# Refining an antibody against a maltose transporter's EIIB domain

The surface this antibody covers runs from the target's N-terminal helix, across a short neighbouring helix and its flanking loops, to the start of the C-terminal helix. It mixes exposed hydrophobic side chains with charged ones. The target is the EIIB type-1 domain of the maltose-specific EIICB component of the Bacillus subtilis phosphotransferase system (PTS).

Target sequence: DDTAFLYIEALGGKDNITEVTNCATRLRVSVKDETKVEPDSVFRALGAHGVVRNGKAFQVIIGLSVPQMRERVEKILNQ

Starting Fv: VH: EVTLKESGPALVKPTQTLTLTCTFSGFSLDFDGESIGWIRQPPGKALEWLANIFSNDGKSYNPSLKNRLTISKDTSKNQVVLTMTNMDPVDTATYYCARSLGLLFFVWGQGTMVTVSS VL: DIQMTQSPSSLSASVGDRVTITCLASEDIDYVLAWYQQKPGKAPKLLIYAARRLRSGVPSRFSGSGSGTDYTLTISSLQPEDFATYYCQQAYKTPTTFGGGTKVEIK

Predicted starting complex, target first:
Amino acid sequence: DDTAFLYIEALGGKDNITEVTNCATRLRVSVKDETKVEPDSVFRALGAHGVVRNGKAFQVIIGLSVPQMRERVEKILNQ
Amino acid sequence: EVTLKESGPALVKPTQTLTLTCTFSGFSLDFDGESIGWIRQPPGKALEWLANIFSNDGKSYNPSLKNRLTISKDTSKNQVVLTMTNMDPVDTATYYCARSLGLLFFVWGQGTMVTVSS
Amino acid sequence: DIQMTQSPSSLSASVGDRVTITCLASEDIDYVLAWYQQKPGKAPKLLIYAARRLRSGVPSRFSGSGSGTDYTLTISSLQPEDFATYYCQQAYKTPTTFGGGTKVEIK
Repeated sequence: DDTAFLYIEALGGKDNITEVTNCATRLRVSVKDETKVEPDSVFRALGAHGVVRNGKAFQVIIGLSVPQMRERVEKILNQ
Repeated sequence: EVTLKESGPALVKPTQTLTLTCTFSGFSLDFDGESIGWIRQPPGKALEWLANIFSNDGKSYNPSLKNRLTISKDTSKNQVVLTMTNMDPVDTATYYCARSLGLLFFVWGQGTMVTVSS
Repeated sequence: DIQMTQSPSSLSASVGDRVTITCLASEDIDYVLAWYQQKPGKAPKLLIYAARRLRSGVPSRFSGSGSGTDYTLTISSLQPEDFATYYCQQAYKTPTTFGGGTKVEIK
């Protein structure tokens, strides 16, 4: 499986994601239904450093590769 | 197609150092959290995790074996190398390398059987 | 270290049976559990990660459930190709650890 795809699934799947952007090390994601997003420990098991949650807004702390990860995520979402 | 293949000796003598190479293709370690891990399985027994090496060259070792293991990678060759010192007959096992994200193993090599005996 | 206790260690079943395999963790692993299938002489194959998420290409007759310390793999209608040994794995804490396996045999 594609690494970006696995993060998308942990965020509740393609249909749950409404917006994706990033900062220096974090993937910033808005979702429709926050109850479909996996626990923080699942994201850490997938290699993330952590997740910050605020309602329907999520920040997955990935690291310096996050701009490339965002591009890959956007490619999958637009398929 | 994502593939991994383990290579190394089929037979080592007790006290010798085992060197195993994992050669992989169809993917690169591009993103944070991507890694290659090593897992072994003695005949008829359960799987035991050995070590992971991550895209950023971070390393994680099973603490019970930490003093005997060294993991390294050469990304230009798509290879990961595991060394395990002071081999003993109880280390007889099939050794697998696997593509992982974090410590979850998504694609496994076919495995290589290593027998440790005099 | 987190110990993973799998039960049963073996079972016999017929094609079409519903099969359940359980995995008990010695402490809460917060859904960070994977299930693997292994056939004799072959490498394990990942079926389910994050307790309940099917890996791409895995038949929908496989499902995972559970929370906390108790997790279950279910095969809703056993097929001939499903006779194998199944392993759970926690990846919540280092060292990641595997269950002892459940061998599913033809009756």

All structures and outcomes described here are computed predictions, and none comes from an experiment. Antibody residues carry HC (heavy chain) or LC (light chain) and are numbered sequentially along each chain, while residues without a prefix belong to the target. Each round mutates the running best and is compared with it.

## Round 1

With HC F106I + LC R52Y + LC R55K, computed binding goes down sharply. In CDR-H3, HC F106 rests against L6, a hydrophobic contact that isoleucine loses. In CDR-L2, LC Y52 trades a salt bridge with E38 for a hydrogen bond and some packing against V42, while LC K55 preserves the bridge to D1. Either loss could contribute, but the round cannot separate them. The starting design remains the running best.

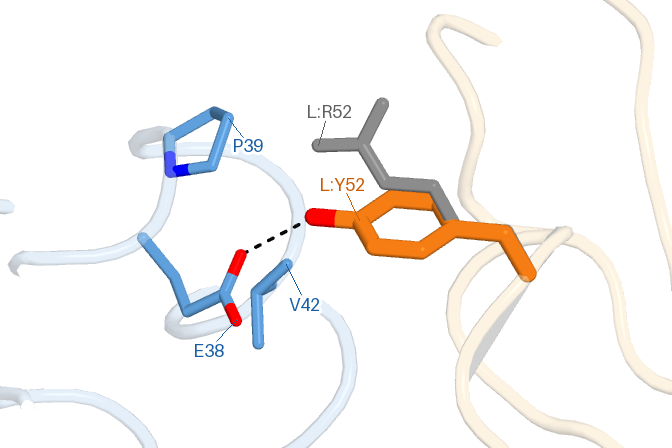
LC R52Y near E38, P39 and V42, with the old binder laid onto the new pose, the old side chain gray, the new one orange and target residues blue. Throughout, dashed lines are the polar contacts of just the one model drawn; only those that persist from model to model count as bonds in the text.

## Round 2

HC G33A + LC A91F is predicted to bind better. The added methyl of HC A33 in CDR-H1 settles against G47, and the ring of LC F91 in CDR-L3 covers A45, where the original residues hardly reach. Small target residues leave room for a partner to approach, so both mutations plausibly fill gaps, although neither is tested alone. HC E34 also gains a salt bridge with R72. Both mutations are carried forward.

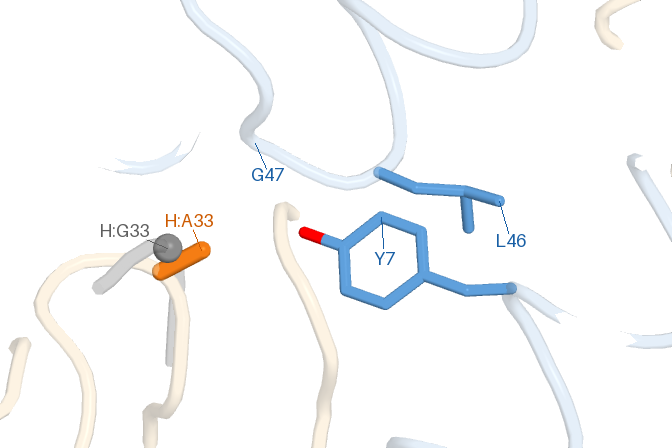
HC G33A beside Y7, L46 and G47.

## Round 3

The modelled interface deteriorates with HC G102W + LC Y49F + LC R52K. Tryptophan in CDR-H3 lies across A45, L46 and G47, a patch that glycine only skirts. However, framework residue LC Y49 loses the hydroxyl that bonds to the L6 backbone, and LC K52 fails to keep the E38 salt bridge. The lost polar contacts may outweigh the packing, or the loop may need its glycine. None of the mutations is kept.

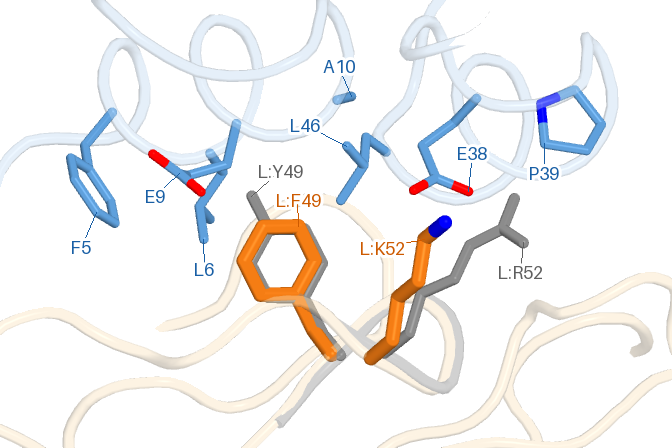
LC Y49F + LC R52K among F5, L6, E9, A10 and E38.

## Round 4

HC E34S + HC G102T + LC Y31N is predicted to bind more weakly. HC E34 in CDR-H1 hydrogen-bonds to T3 and pairs with R72, whereas the shorter serine holds no lasting contact. In CDR-L1, asparagine gives up the tyrosine's packing against P39. HC T102 gains packing and a backbone hydrogen bond at A45, so extra contact at this position again accompanies a poorer result. The running best stands.

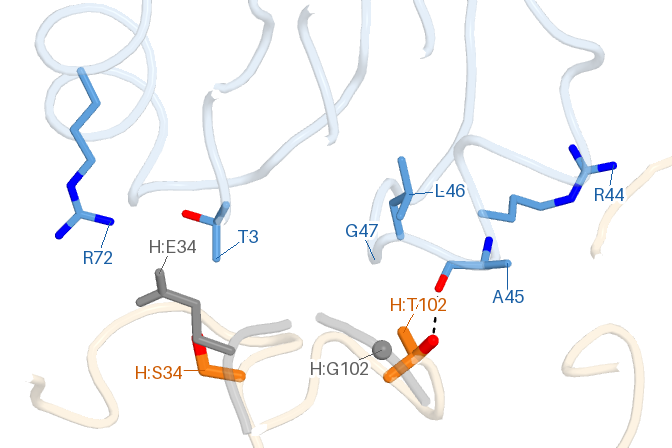
HC G102T + HC E34S with T3, A45, L46, G47 and R72.

## Round 5

HC F106Y leaves computed binding about level. The ring still meets L6 and now touches D2, while the new hydroxyl bonds to T3. A polar group must shed water to make such a bond, which may explain the lack of net benefit. The mutation is not adopted.

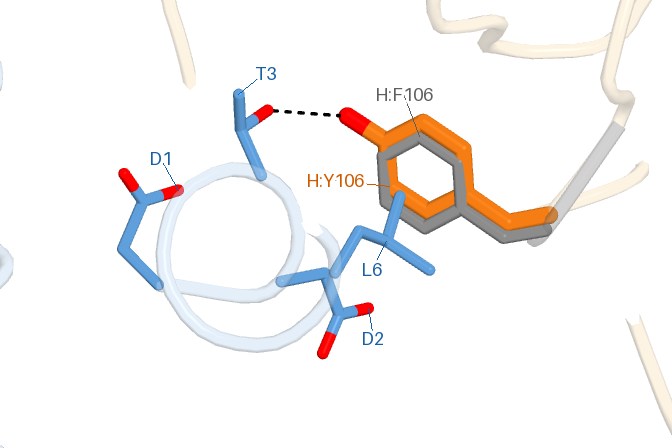
HC F106Y next to D1, D2, T3 and L6.

## Round 6

With HC F106D, computed binding goes up slightly. Aspartate keeps contact with L6 but loses the ring's contact with T3. Farther away, HC F31 shifts from Q68 and R72 toward Y7 and I62, and HC R99 no longer sits near the similarly charged R72. The local contacts do not explain the gain, and those distant shifts also occur in round 4. Still, this single mutation shows that the position needs no aromatic ring, and it joins the running best.

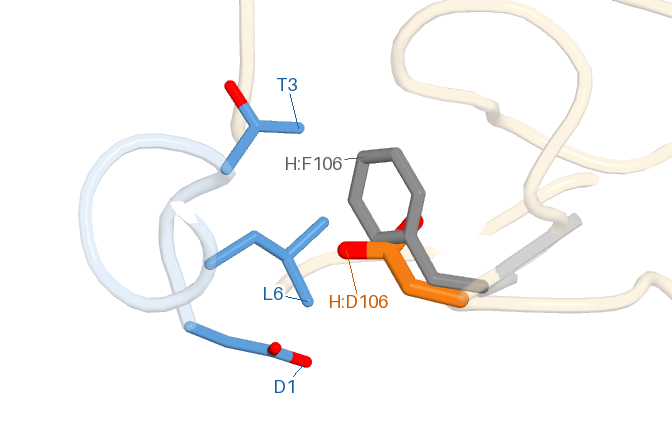
HC F106D next to D1, T3 and L6.

## Round 7

HC L103R + LC Y31K + LC R55M is predicted to bind a little more tightly. HC R103 in CDR-H3 forms a main-chain hydrogen bond with the A45 backbone, which does not directly use its charge. LC K31 rests on P39 as tyrosine does. LC M55 gives up a salt bridge, by now with E9, and lies against F5 and L6, a hydrophobic pair suited to its flexible, nonpolar chain. The small gain belongs to the set, and all three are carried forward.

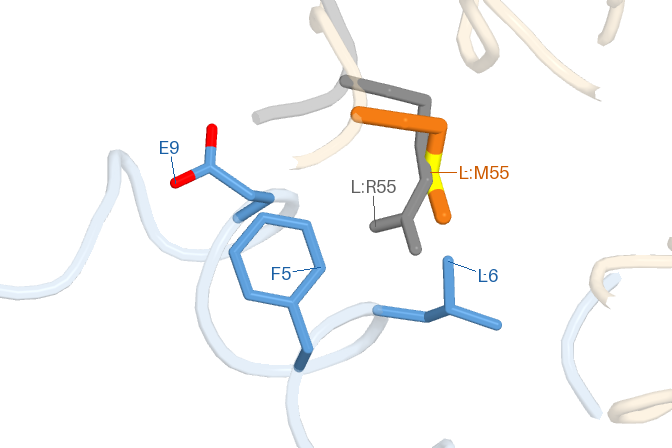
LC R55M alongside F5, L6 and E9.

## Round 8

HC L104F + LC A50V + LC R53E is predicted to bind far worse. The antibody cannot be placed reliably, so only the old contacts offer clues. LC R53 pairs with E38 and hydrogen-bonds to the backbones of E9 and K36, and glutamate would probably be repelled there. HC L104 sits against L6 and L46, and LC A50 against E38 and V42, where larger residues may not fit. The running best is unchanged.

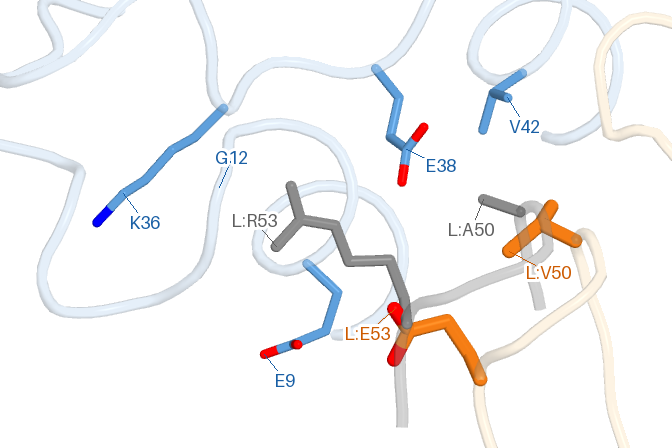
LC R53E + LC A50V with E9, G12, K36, E38 and V42.

## Round 9

Predicted binding holds roughly steady with HC F31L + HC L101V + HC D106H. In CDR-H1, HC L31 keeps M69 but exchanges Y7, I62 and S65 for T3, Q68 and R72. In CDR-H3, HC V101 loses Y7 while retaining T3, L6 and L46, and HC H106 leaves L6 to hydrogen-bond with D2. Smaller hydrophobic residues seem workable here, at least in this combination. The set is not retained.

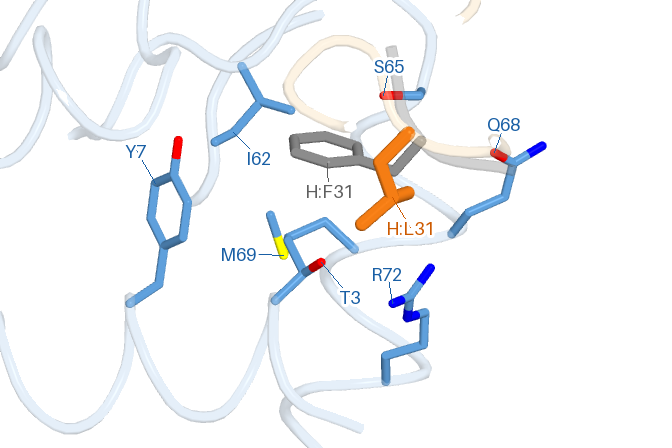
HC F31L amid T3, Y7, I62, S65, Q68, M69 and R72.

## Round 10

HC R103K + LC Y92F makes little difference to computed binding. Lysine loses the backbone bond to A45, while LC F92 in CDR-L3 leans on S41 just as tyrosine does. Neither that bond nor the tyrosine hydroxyl appears essential. The running best stays in place.

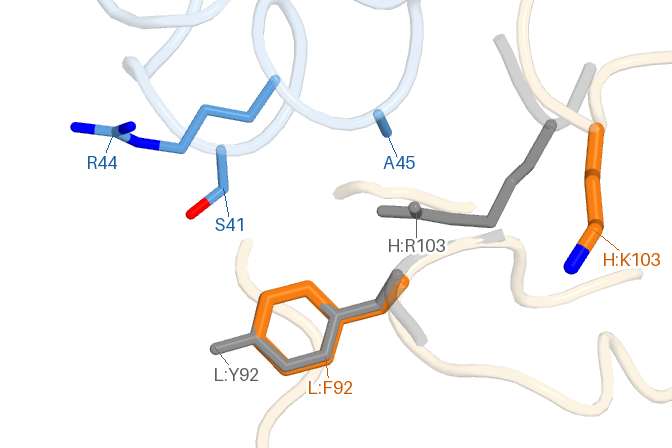
HC R103K + LC Y92F near S41, R44 and A45.

## Round 11

HC A33Y + LC R52W + LC S56Q is predicted to bind about as well as the running best. HC Y33 reaches beyond G47 to hydrogen-bond with H49 and the I62 backbone. Meanwhile, LC W52 replaces the E38 salt bridge with a hydrogen bond, and LC Q56 largely lets go of F5. Gains may cancel losses, and a new bridge from LC K31 to E38 may cover for the missing arginine. These mutations are set aside.

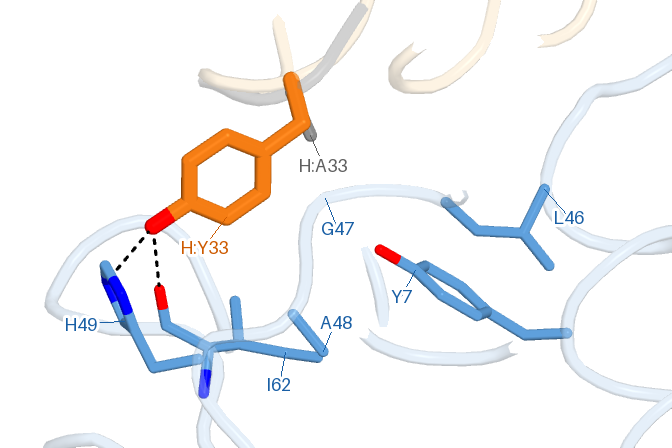
HC A33Y with Y7, G47, H49 and I62.

## Round 12

With LC V32Y + LC R53Y, the modelled interface deteriorates severely, and no dependable binding position emerges. In the running best, LC V32 in CDR-L1 fits against S41 and V42, where tyrosine may be too bulky. LC Y53 also lacks the charge to pair with E38. As in round 8, replacing LC R53 coincides with an uncertain pose, though it never changes alone. Both mutations are dropped.

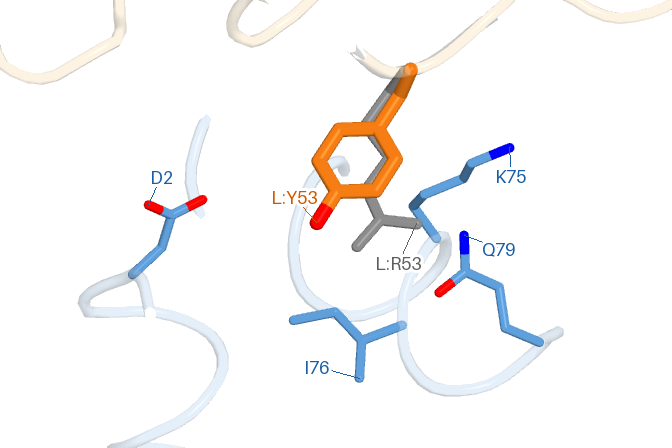
LC R53Y with D2, K75, I76 and Q79, the old binder laid onto the new pose.

## Round 13

LC V32L sends computed binding steeply down. Leucine still touches S41 and V42 and even adds A45, but its neighbours lose packing: LC D30 against S41, and LC K31 against P39. The distant salt bridge from HC D30 to R72 also disappears. Here one mutation is responsible, and a likely reading is that its extra length nudges CDR-L1 off the surface. Valine stays.

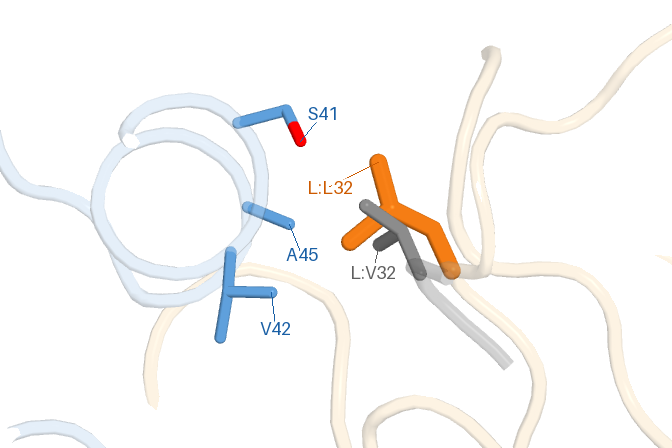
LC V32L against S41, V42 and A45.

## Round 14

HC A33G + LC M55R, which restores two starting residues, leaves predicted binding essentially unchanged. Glycine loosens the contact with G47, and arginine swaps packing on F5 and L6 for a salt bridge with D1. This hints that LC F91 matters more than HC A33 in round 2, although the two reversions could offset each other. The running best keeps HC A33 and LC M55.

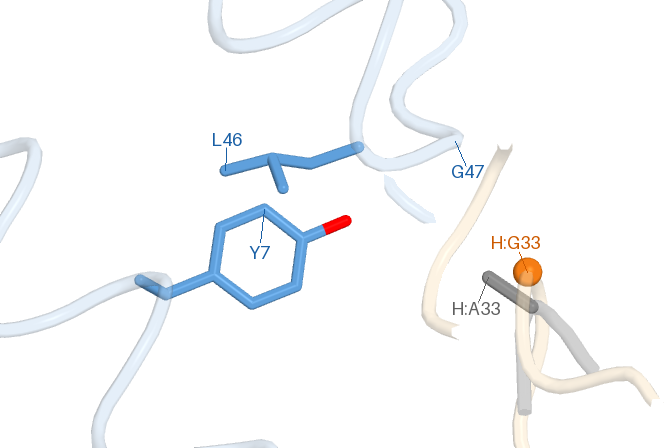
HC A33G beside Y7, L46 and G47.

## Round 15

HC F31L + HC E34Q + HC G102L is predicted to bind much more weakly. HC Q34 retains the hydrogen bond to T3 and removes a like-charge pairing with D2, but loses the R72 salt bridge. HC L102 adds packing across A45, L46 and G47. HC L31 leaves Y7, I62 and S65, as it does without net harm in round 9, so suspicion falls mainly on the lost charge or the lost glycine. Nothing is carried forward.

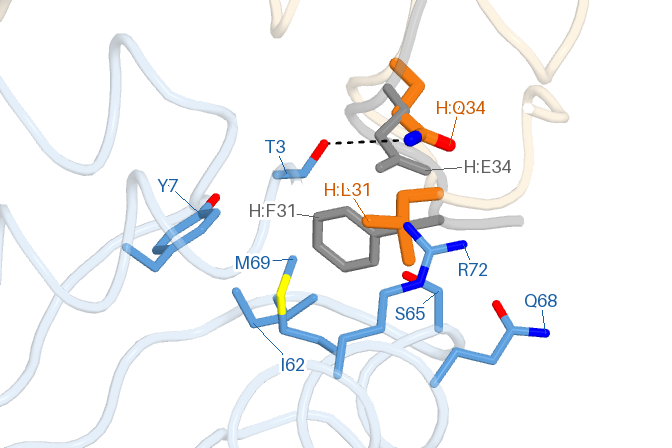
HC F31L + HC E34Q among T3, Y7, I62, M69 and R72.

## Round 16

Computed binding scarcely moves with HC R103Y + LC D30E + LC K31Y. HC Y103 only grazes A45, LC E30 still touches S41 and bonds to it through the main chain, and LC Y31 takes over the packing against P39. These positions appear to accept varied side chains. The running best is retained.

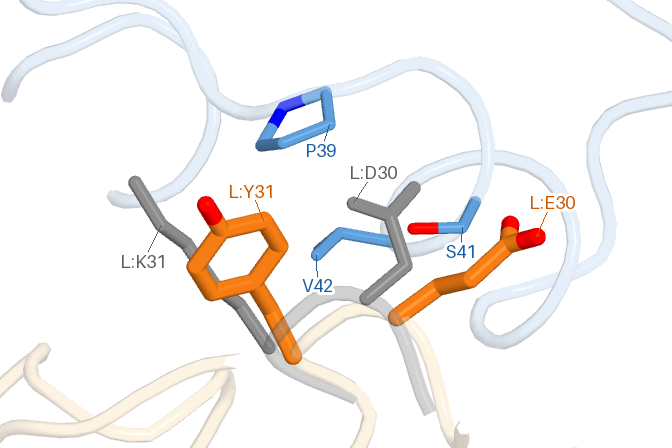
LC D30E + LC K31Y near P39, S41 and V42.

## The resulting design

The overall best is the design from round 7, carrying HC G33A + HC L103R + HC F106D + LC Y31K + LC R55M + LC A91F. It is predicted to bind far better than the starting Fv, and its interface is modelled with confidence.

Final Fv: VH: EVTLKESGPALVKPTQTLTLTCTFSGFSLDFDAESIGWIRQPPGKALEWLANIFSNDGKSYNPSLKNRLTISKDTSKNQVVLTMTNMDPVDTATYYCARSLGRLFDVWGQGTMVTVSS VL: DIQMTQSPSSLSASVGDRVTITCLASEDIDKVLAWYQQKPGKAPKLLIYAARRLMSGVPSRFSGSGSGTDYTLTISSLQPEDFATYYCQQFYKTPTTFGGGTKVEIK

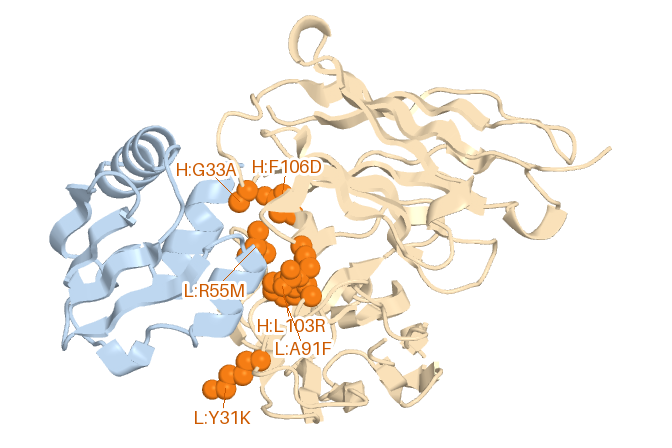
The whole final complex, with the target pale blue, the binder pale orange and side chains that differ from the start as orange spheres.

## What this target wants from a binder

The predictions favor a hydrophobic centre, with HC L101 and HC L104 over L6 and L46, and HC F31 against Y7, I62 and M69. They also favor covering A45 and G47, as LC F91 and HC A33 do together in the clearest gain.

Around that centre, they favor complementary charges: arginine at LC 53 facing E38, probably supported by a second positive residue such as LC R52, and glutamate at HC 34 facing R72. These preferences are inferred from combined mutations. Single mutations give firmer evidence that compact valine is strongly preferred to leucine at LC 32, and that aspartate is slightly preferred to phenylalanine at HC 106. HC 103 and LC 31 look permissive.

The changes to avoid are enlarging LC V32, removing the charge of LC R53 or HC E34, and replacing HC G102, where every substitute tried belongs to a design predicted to bind worse. On this surface, a side chain that adds contacts of its own can still lower computed binding, so check what its neighbours lose.